# Mutating a minibinder against a halobacterial output domain

The target is an archaeal protein annotated as containing a halobacterial output domain, and the sequence here may be just one domain of it.

Target sequence: MTEQEGRFLVTHADAESAVLKDVDRGQVHTLAENPGVEEQEVIEGTVAPEPPMEVQYRLVDFESRCRLSVEHSAEPPTKQERDIAAEQPEGELTTRERAGTGELHVLTVPDAETEAAVEDVLDDEGTLARAARLGVNRVEIRSDDGVVSVRYLP

The site consists mostly of β-strands and neighbouring loops, with an acidic helix to one side. The binder is a 91-residue miniprotein that presents a β-sheet to it.

Starting binder: EVEEIVDFVLDLAREYGLTKVEEKVKVFRKRRRRGSYELYVLNFLFQAEDGLVGISVFYVRRDNIGYFYIYIRLFNNGERYYYNLSRYFRR

Computed backbone of the complex, before any changes:
Amino acid sequence: MTEQEGRFLVTHADAESAVLKDVDRGQVHTLAENPGVEEQEVIEGTVAPEPPMEVQYRLVDFESRCRLSVEHSAEPPTKQERDIAAEQPEGELTTRERAGTGELHVLTVPDAETEAAVEDVLDDEGTLARAARLGVNRVEIRSDDGVVSVRYLP
Amino acid sequence: EVEEIVDFVLDLAREYGLTKVEEKVKVFRKRRRRGSYELYVLNFLFQAEDGLVGISVFYVRRDNIGYFYIYIRLFNNGERYYYNLSRYFRR
């Protein structure tokens, strides 16, 4: 049996095809046809190899779909986030569990690199994959003066 | 370039005695804030001595930073084995 259940992030999609990343196993599946999924959706479902080529897959069924969001907020980092950033060297990342669901990641960078770091997070597929693994729907990025806060939120 | 990656896969396949059965190339193109982005998905099916072997290669290009990464997956027919070689080629 070659069917595979999982939690899949849609990393790419157009009218003809889509690419699904199994966020827990790290496997990437190309769909032979797009059944209507869209980029940045998380699908809990089942995929199977598609004959005759069998290197491509089909989405057999799904239990849920949701769209993730990633936004750069106008709000500055919180005091807690600034304190975390001040206590670590440049280039370091601290991870904290949030009360309830989600995570908080605080990155310290040189002040001049703050905007570039934010753009890197906005473009990083890994950010969405982590949100999917955590079971959250939103990522909010806050930044100021060498502090970049990545907030994984329900 | 994409042609060089295809040639590499085909040369490697010949080295291991694999005969190409099918090849598909799909390109996803997006406009991002920092320029254009292209993902190439190269899917190959080969005939081996004892079955079919599938290989998928993912190649990413971005306008303002010239880099790529390659993920290789290997599927062996009859018994499905996944060889994820991406960790050997990731950036």
């Amino acid at each position: 049996m070659t069917e595979q259940e999982g939690r899949f992030l849609v990393t790419h999609a157009d009218a003809e095809s889509a690419v699904l990343k199994d966020v827990d196993r790290g496997q990437v599946h190309t769909l032979a046809e797009n059944p209507g999924v869209e980029e940045q959706e998380v699908i809990e479902g089942t995929v199977a190899p598609e004959p005759p080529m069998e290197v491509q897959y089909r989405l057999v069924d799904f239990e849920s779909r949701c769209r993730l969001s990633v936004e750069h907020s106008a709000e500055p980092p919180t005091k807690q986030e600034r304190d975390i950033a001040a206590e670590q060297p440049e280039g370091e990342l601290t991870t904290r569990e949030r009360a309830g669901t989600g995570e908080l990641h605080v990155l310290t960078v040189p002040d001049a690199e703050t905007e570039a770091a934010v753009e890197d997070v906005l473009d990083d597929e890994g950010t969405l994959a982590r949100a999917a693994r955590l079971g959250v729907n939103r990522v909010e990025i806050r930044s100021d003066d060498g502090v970049v806060s990545v907030r994984y939120l329900p | 370039e994409v042609e060089e990656i295809v040639d590499f896969v085909l040369d490697l396949a010949r080295e291991y005695g694999l005969t190409k059965v099918e090849e598909k190339v799909k390109v996803f193109r997006k406009r991002r804030r920092r320029g254009s982005y292209e993902l190439y998905v190269l899917n190959f099916l080969f005939q081996a001595e004892d079955g079919l072997v599938g290989i998928s290669v993912f190649y990413v290009r971005r306008d303002n930073i010239g880099y790529f990464y390659i993920y290789i997956r290997l599927f062996n027919n009859g018994e499905r084995y996944y060889y994820n070689l991406s960790r050997y080629f990731r950036r």

At the outset, the binder's first strand lies over the target's His12 to Val19, and its middle strands meet the target's Val28, Thr30, Met53 and Val55. An arginine-rich binder loop reaches the target's Glu119 and Asp120. All structures and changes in binding described here come from computation, and none has been checked by measurement. Each mutant is compared with the baseline, the best design up to that point.

## Tyrosine in place of Val41

Val41, on the binder's second strand, rests against the target's Thr30. With tyrosine here, the binder is far less likely to bind, by the model, and the starting design remains the baseline. The mutant has no reliably placed complex to inspect, but a phenol ring is plausibly too large for a space that suits valine.

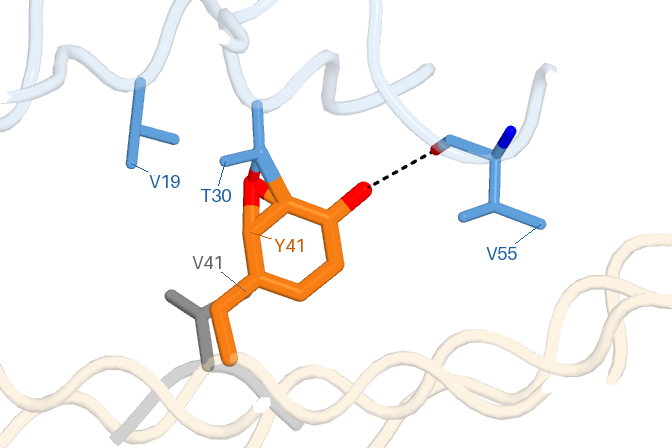
Tyrosine in place of binder Val41 near target Val19, Thr30 and Val55, with the old side chain gray, the new one orange and target residues blue. Throughout, dashed lines are the polar contacts of just the one model drawn; the discussion ignores those that don't recur across predictions.

## Aspartate in place of Asn43 and phenylalanine in place of Tyr82

The binder's Asn43, on the second strand, touches target Val55, while its Tyr82, on the fifth, hydrogen-bonds to target Tyr57. The double mutant is predicted to bind better and becomes the baseline.

Asp43 stays against Val55 and adds a hydrogen bond to the target's Gln56, whose amide is a natural partner for a carboxylate. Phe82 makes no persistent target contact, and the binder's Arg80 now hydrogen-bonds to Tyr57 instead. Either mutation, or both, could account for the gain.

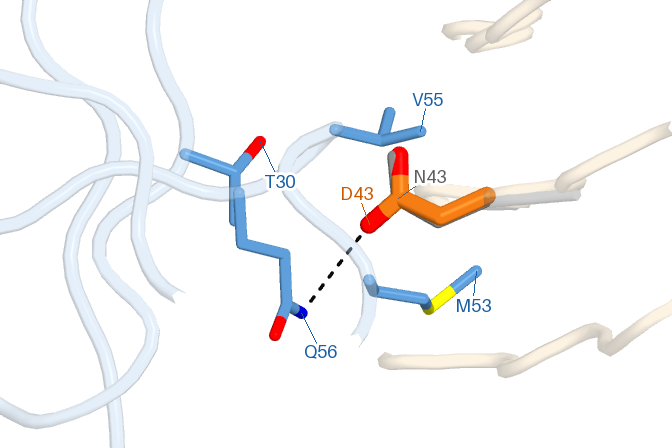
Aspartate in place of binder Asn43, with target Thr30, Met53, Val55 and Gln56.

## Tryptophan in place of Phe58

Phe58, on the binder's third strand, lies against target Val28. Enlarging it to tryptophan is computed to be unfavorable, and the mutation is dropped. The model settles on no convincing arrangement of the two proteins, so it is only an inference that the indole crowds the target's strand.

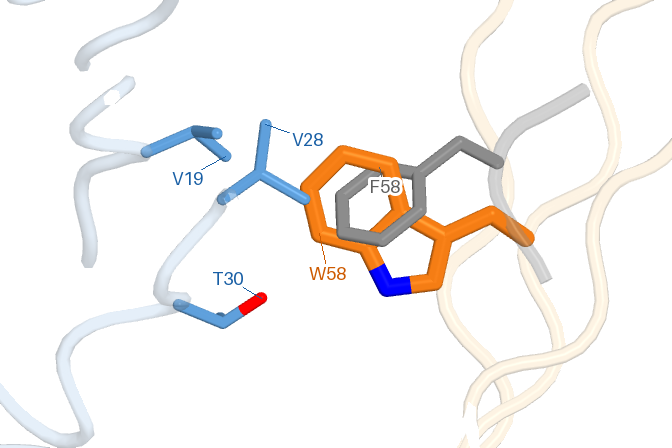
Tryptophan in place of binder Phe58, with target Val19, Val28 and Thr30.

## Leucine in place of Tyr69

The binder's Tyr69, on the fourth strand, only grazes target Val28. The calculation is essentially indifferent to leucine here, so the baseline keeps tyrosine. Leu69 has no lasting contact with the target, which suggests that the ring contributes little to the interface.

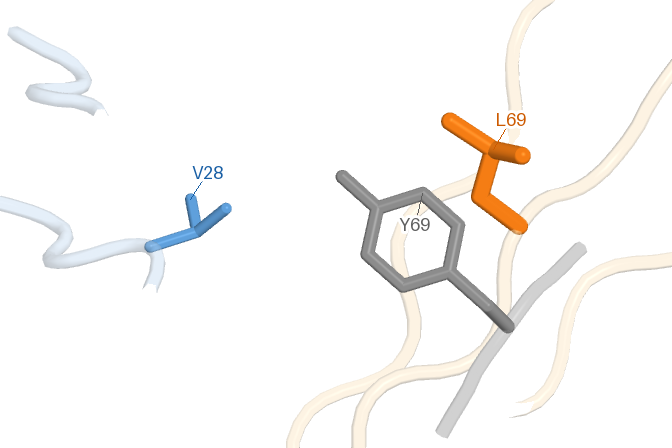
Leucine in place of binder Tyr69, with target Val28.

## Leucine in place of Lys26 and glutamate in place of Leu39

On the binder's first strand, Lys26 forms salt bridges with target Asp14 and Glu16. On its second, Leu39 leans on target His12. Changing both is strongly disfavored by the calculation, and neither mutation is kept.

No dependable complex emerges. Leucine cannot pair with the acidic residues, and glutamate puts a charge where a hydrophobic side chain met the target. Both could hurt, and this mutant cannot separate them.

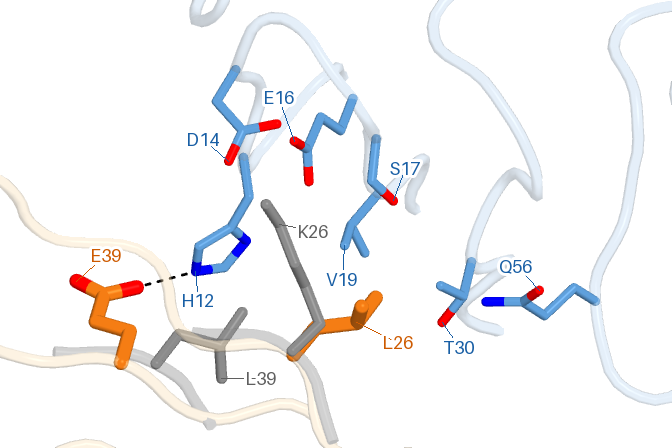
Leucine in place of binder Lys26 and glutamate in place of Leu39, with target residues including His12, Asp14, Glu16 and Val19.

## Asparagine in place of Arg73

In the current baseline, Arg73 on the binder's fourth strand merely brushes target Val55 and Tyr57. With asparagine, the design is predicted to bind much better, and it takes over as the baseline.

Asn73 hydrogen-bonds to the target's Gln27 and to the backbone of its Val28. Elsewhere, binder Leu39 gains contact with target Val19, binder Ser56 with target Val55, and binder Phe58 with target His29. The binder gives up Phe28's contact with target Ala18 and Arg32's salt bridge to target Glu39. A short amide seems to fit the target's strand better than a long, flexible arginine, letting the sheet settle more closely.

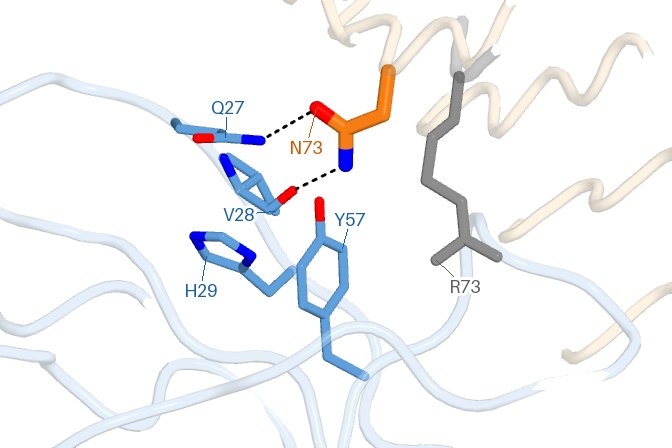
Asparagine in place of binder Arg73, with the old binder laid onto the new pose beside target Gln27, Val28, His29 and Tyr57.

## Leucine in place of Gly54

Gly54, on the binder's third strand, makes only glancing contact with target Val55. Leucine here is computed to be highly unfavorable and is not retained.

Leu54 does press against Val55, and binder Phe28 regains target Ala18. However, binder Ser56 loses Val55, binder Asp43 loses its bond to target Gln56, and binder Leu39 leaves target Val19. The added side chain probably acts as a wedge, making its own contact at the expense of others.

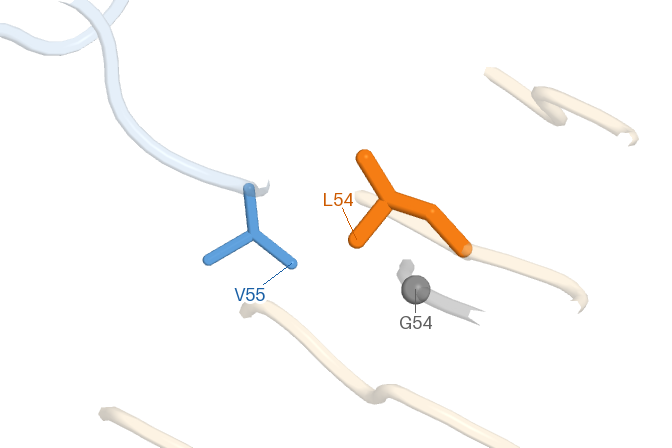
Leucine in place of binder Gly54, with target Val55.

## Threonine in place of Ser56

The binder's Ser56, further along the same strand, sits against target Val55. The threonine mutant is less likely to bind, by the model, so serine stays.

Thr56 only skims target Thr30 and Val55. Binder Phe58 loses target His29 and Thr30, and binder Leu39 loses target Val19. New contacts appear toward one side, including a hydrogen bond from binder Tyr37 to target His12, but evidently do not compensate. Even an extra methyl group seems to disturb the fit in the middle of the sheet.

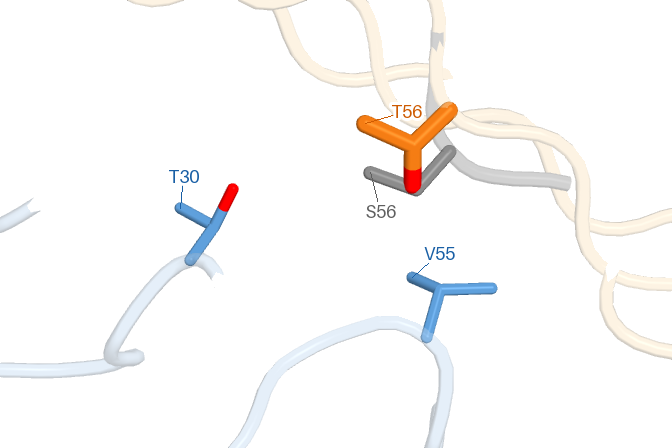
Threonine in place of binder Ser56, with target Thr30 and Val55.

## Serine in place of Arg80

Arg80, on the binder's fifth strand, lies along target Pro49 and Glu54, engaging the glutamate through both a salt bridge and a backbone hydrogen bond. Serine is disfavored by the calculation, and the baseline is unchanged. Ser80 comes only fleetingly near target Thr2, Pro49 and Tyr57. It presumably lacks the reach and charge to hold Glu54.

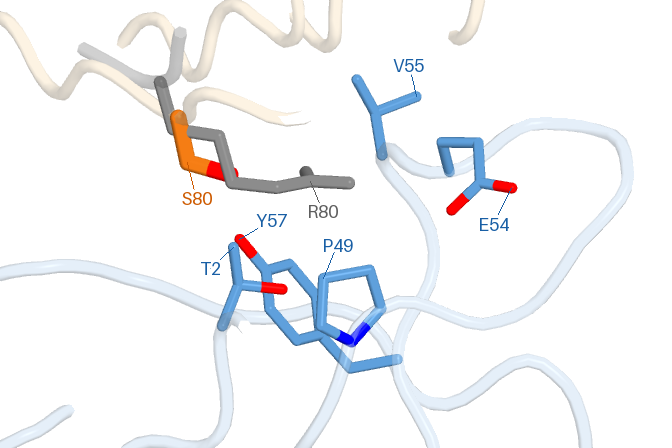
Serine in place of binder Arg80, with target Thr2, Pro49, Glu54, Val55 and Tyr57.

## Tryptophan in place of Phe28

Phe28, on the binder's first strand, covers the target's His12, Ala13, Asp14, Ser17 and Val19. Tryptophan makes the design more likely to bind, by the model, and this mutant is the new baseline.

Trp28 touches the same residues. Binder Arg34 adds close contact with target Asp120, while binder Asp43 slips off target Val55. These changes do not clearly explain the gain, though the larger ring may cover this broad patch more completely.

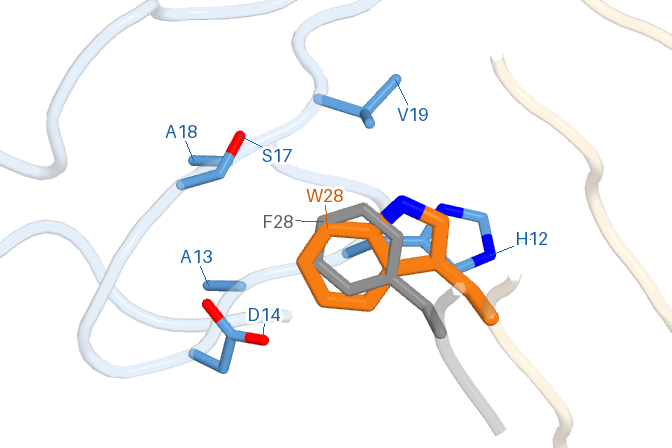
Tryptophan in place of binder Phe28, with target His12, Ala13, Asp14, Ser17, Ala18 and Val19.

## Isoleucine in place of Arg80

The binder's Arg80 still touches target Pro49 and holds target Glu54 by its side chain and backbone. With isoleucine, the design is predicted to bind far worse, and arginine is kept.

Ile80 rests against target Pro49 and Tyr57, and binder Asp43 regains target Val55, but the bonds to Glu54 are gone. Serine and isoleucine share that loss, suggesting that this position needs the polar interactions and that hydrophobic contact is no substitute.

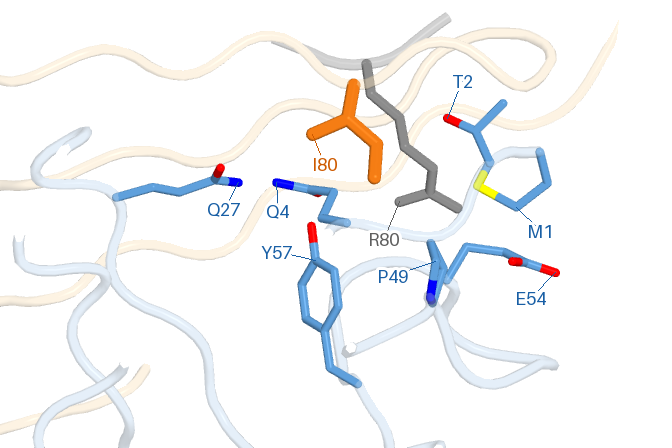
Isoleucine in place of binder Arg80, with target residues including Thr2, Pro49, Glu54 and Tyr57.

## Asparagine in place of Gly35 and arginine in place of Phe75

Gly35, in the binder's arginine-rich loop, has no regular contact with the target, while Phe75, on its fourth strand, lies against target Glu54. Together the mutations are computed to be very unfavorable, and the pair is discarded.

Asn35 just reaches target Asp123, and Arg75 forms a salt bridge with Glu54. Binder Tyr71 gains contacts with target Gly26 and Gln27, but binder Ser56 loses target Val55, and binder Phe58 loses target His29 and Thr30. The sheet appears to shift at the cost of its central packing.

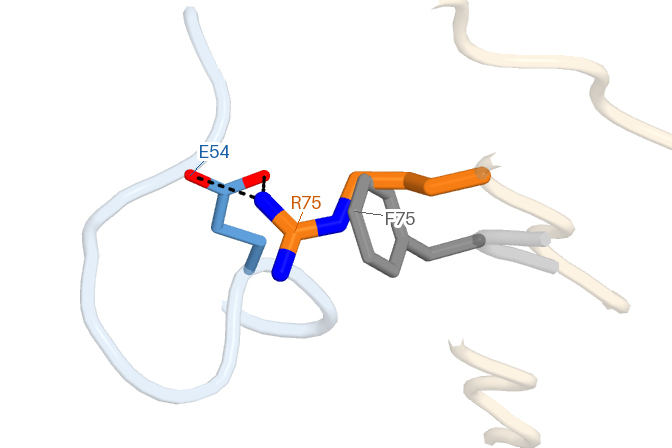
Arginine in place of binder Phe75, with the old binder laid onto the new pose beside target Glu54.

## Asparagine in place of Gly35

This mutant changes only the binder's Gly35, which makes no consistent target contact. It is predicted to bind about as well as the baseline, which stays as it is. Asn35 again only grazes target Asp123. The preceding loss therefore points to Arg75, alone or in combination with Asn35, despite its salt bridge.

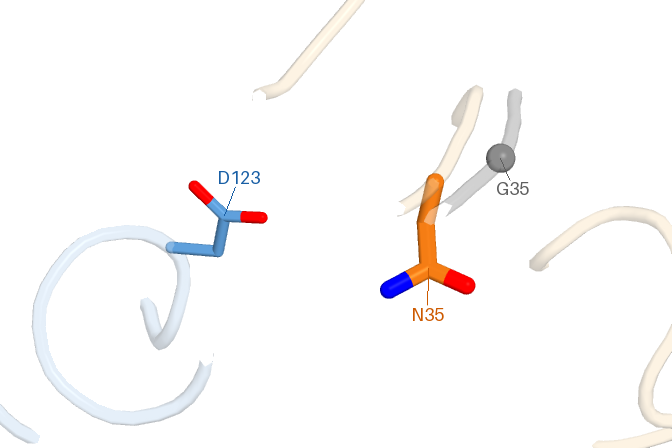
Asparagine in place of binder Gly35, with target Asp123.

## Lysine in place of Arg33

Arg33, in the same binder loop, lies against Glu119 on the target's helix. Lysine is computed to be roughly neutral and is not adopted. Lys33 has only marginal contact with Glu119, but it preserves the positive charge, which may be enough beside this acidic surface.

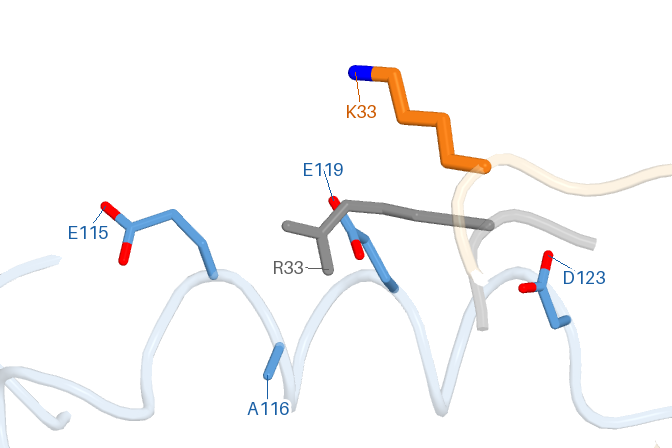
Lysine in place of binder Arg33, with target Glu115, Ala116, Glu119 and Asp123.

## Leucine in place of Phe44

The binder's Phe44, on the second strand, makes only slight contact with target Met53 and Val55. Leucine is neither favored nor disfavored by the calculation, so phenylalanine remains. Leu44 is just as loosely engaged with both residues, consistent with a minor role at the interface.

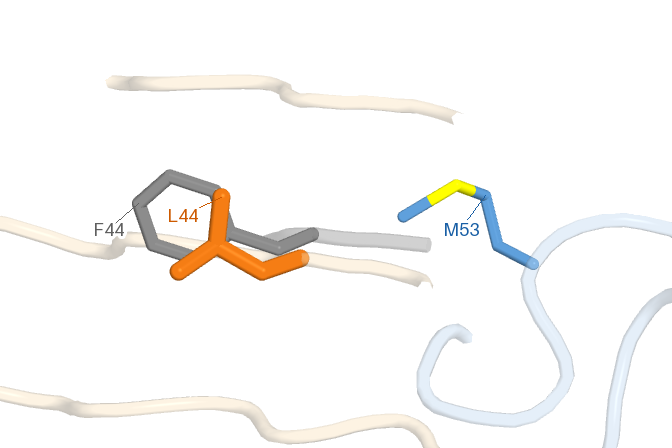
Leucine in place of binder Phe44, with target Met53.

## Methionine in place of Phe75

In the baseline, binder Phe75 rests on target Glu54. The methionine mutant is about equally likely to bind, by the model, and is not carried forward. Met75 keeps the Glu54 contact, although binder Ser56 loses its packing against target Val55. Taken with the arginine mutant, this suggests that a large nonpolar side chain suits the position and need not be aromatic.

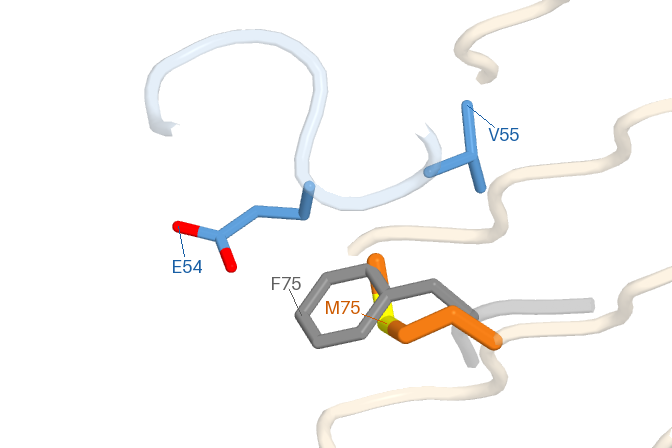
Methionine in place of binder Phe75, with target Glu54 and Val55.

## Tyrosine in place of Ile55 and threonine in place of Ser56

On the binder's third strand, Ile55 brushes target Val55, while Ser56 nestles against that valine and hydrogen-bonds to its backbone. The double mutant is predicted to bind much worse, and the baseline stands.

Tyr55 makes no more contact than isoleucine did. Thr56 keeps the hydrogen bond but loses the packing, while binder Asp43 regains Val55. Threonine was already disfavored in an earlier baseline and probably contributes here. Tyrosine is not tested alone, and the contacts do not explain the size of the drop.

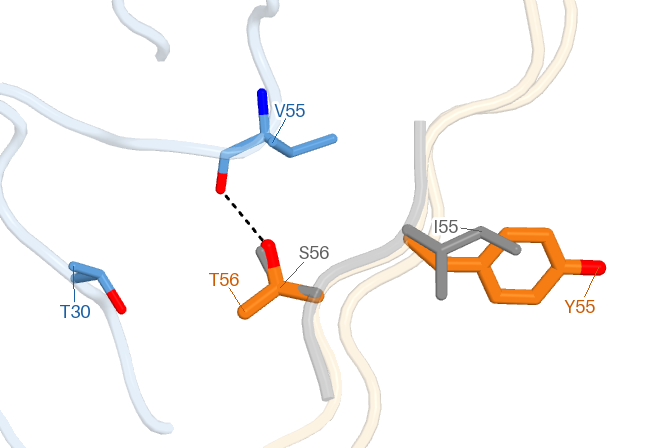
Tyrosine in place of binder Ile55 and threonine in place of Ser56, with target Thr30 and Val55.

## What the target wants from a binder

The best design has aspartate in place of Asn43, phenylalanine in place of Tyr82, asparagine in place of Arg73 and tryptophan in place of Phe28. It is predicted to bind far better than the starting binder, with a confidently modelled interface.

Final binder: EVEEIVDFVLDLAREYGLTKVEEKVKVWRKRRRRGSYELYVLDFLFQAEDGLVGISVFYVRRDNIGYFYIYINLFNNGERYFYNLSRYFRR

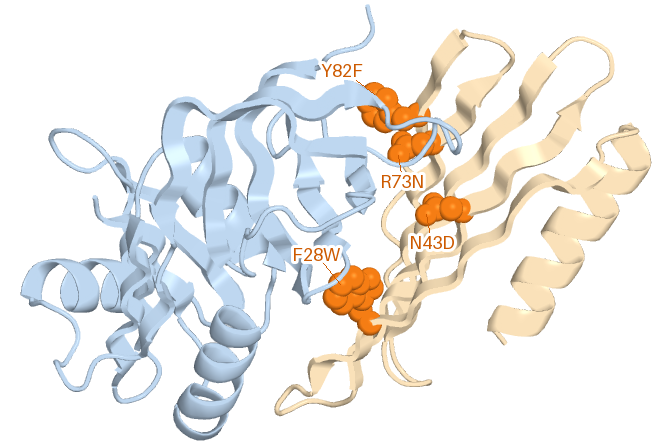
The final complex, with the target pale blue, the binder pale orange and the side chains that differ from the start as orange spheres.

The predictions favor a close-fitting sheet with short polar side chains at key positions. Binder Asn73, the clearest single gain, bonds to target Gln27 and the Val28 backbone. Binder Asp43 pairs with target Gln56, though its benefit is not separated from that of binder Phe82, which ends up against target Arg25 and Gln27.

A large aromatic is favored at binder position 28, over the target's His12 to Val19, with binder Leu39 alongside. Nearer the centre, the calculations prefer the binder's existing Val41, Gly54, Ser56 and Phe58, facing the target around Val28, Thr30 and Val55. Every enlargement tried at those positions is disfavored.

Around the rim, the modelled interface pairs positive binder residues with target acids: Arg80 with Glu54, Lys26 with Asp14 and Glu16, Lys30 with Glu39, and Arg34 with Asp120. Of these, only Arg80 is tested alone, and both replacements are disfavored. Binder position 75 appears best left nonpolar, while positions 33, 35, 44 and 69 tolerate the changes tried. Above all, the predictions argue against removing Arg80's hold on the target or buying a new contact at the cost of the central fit.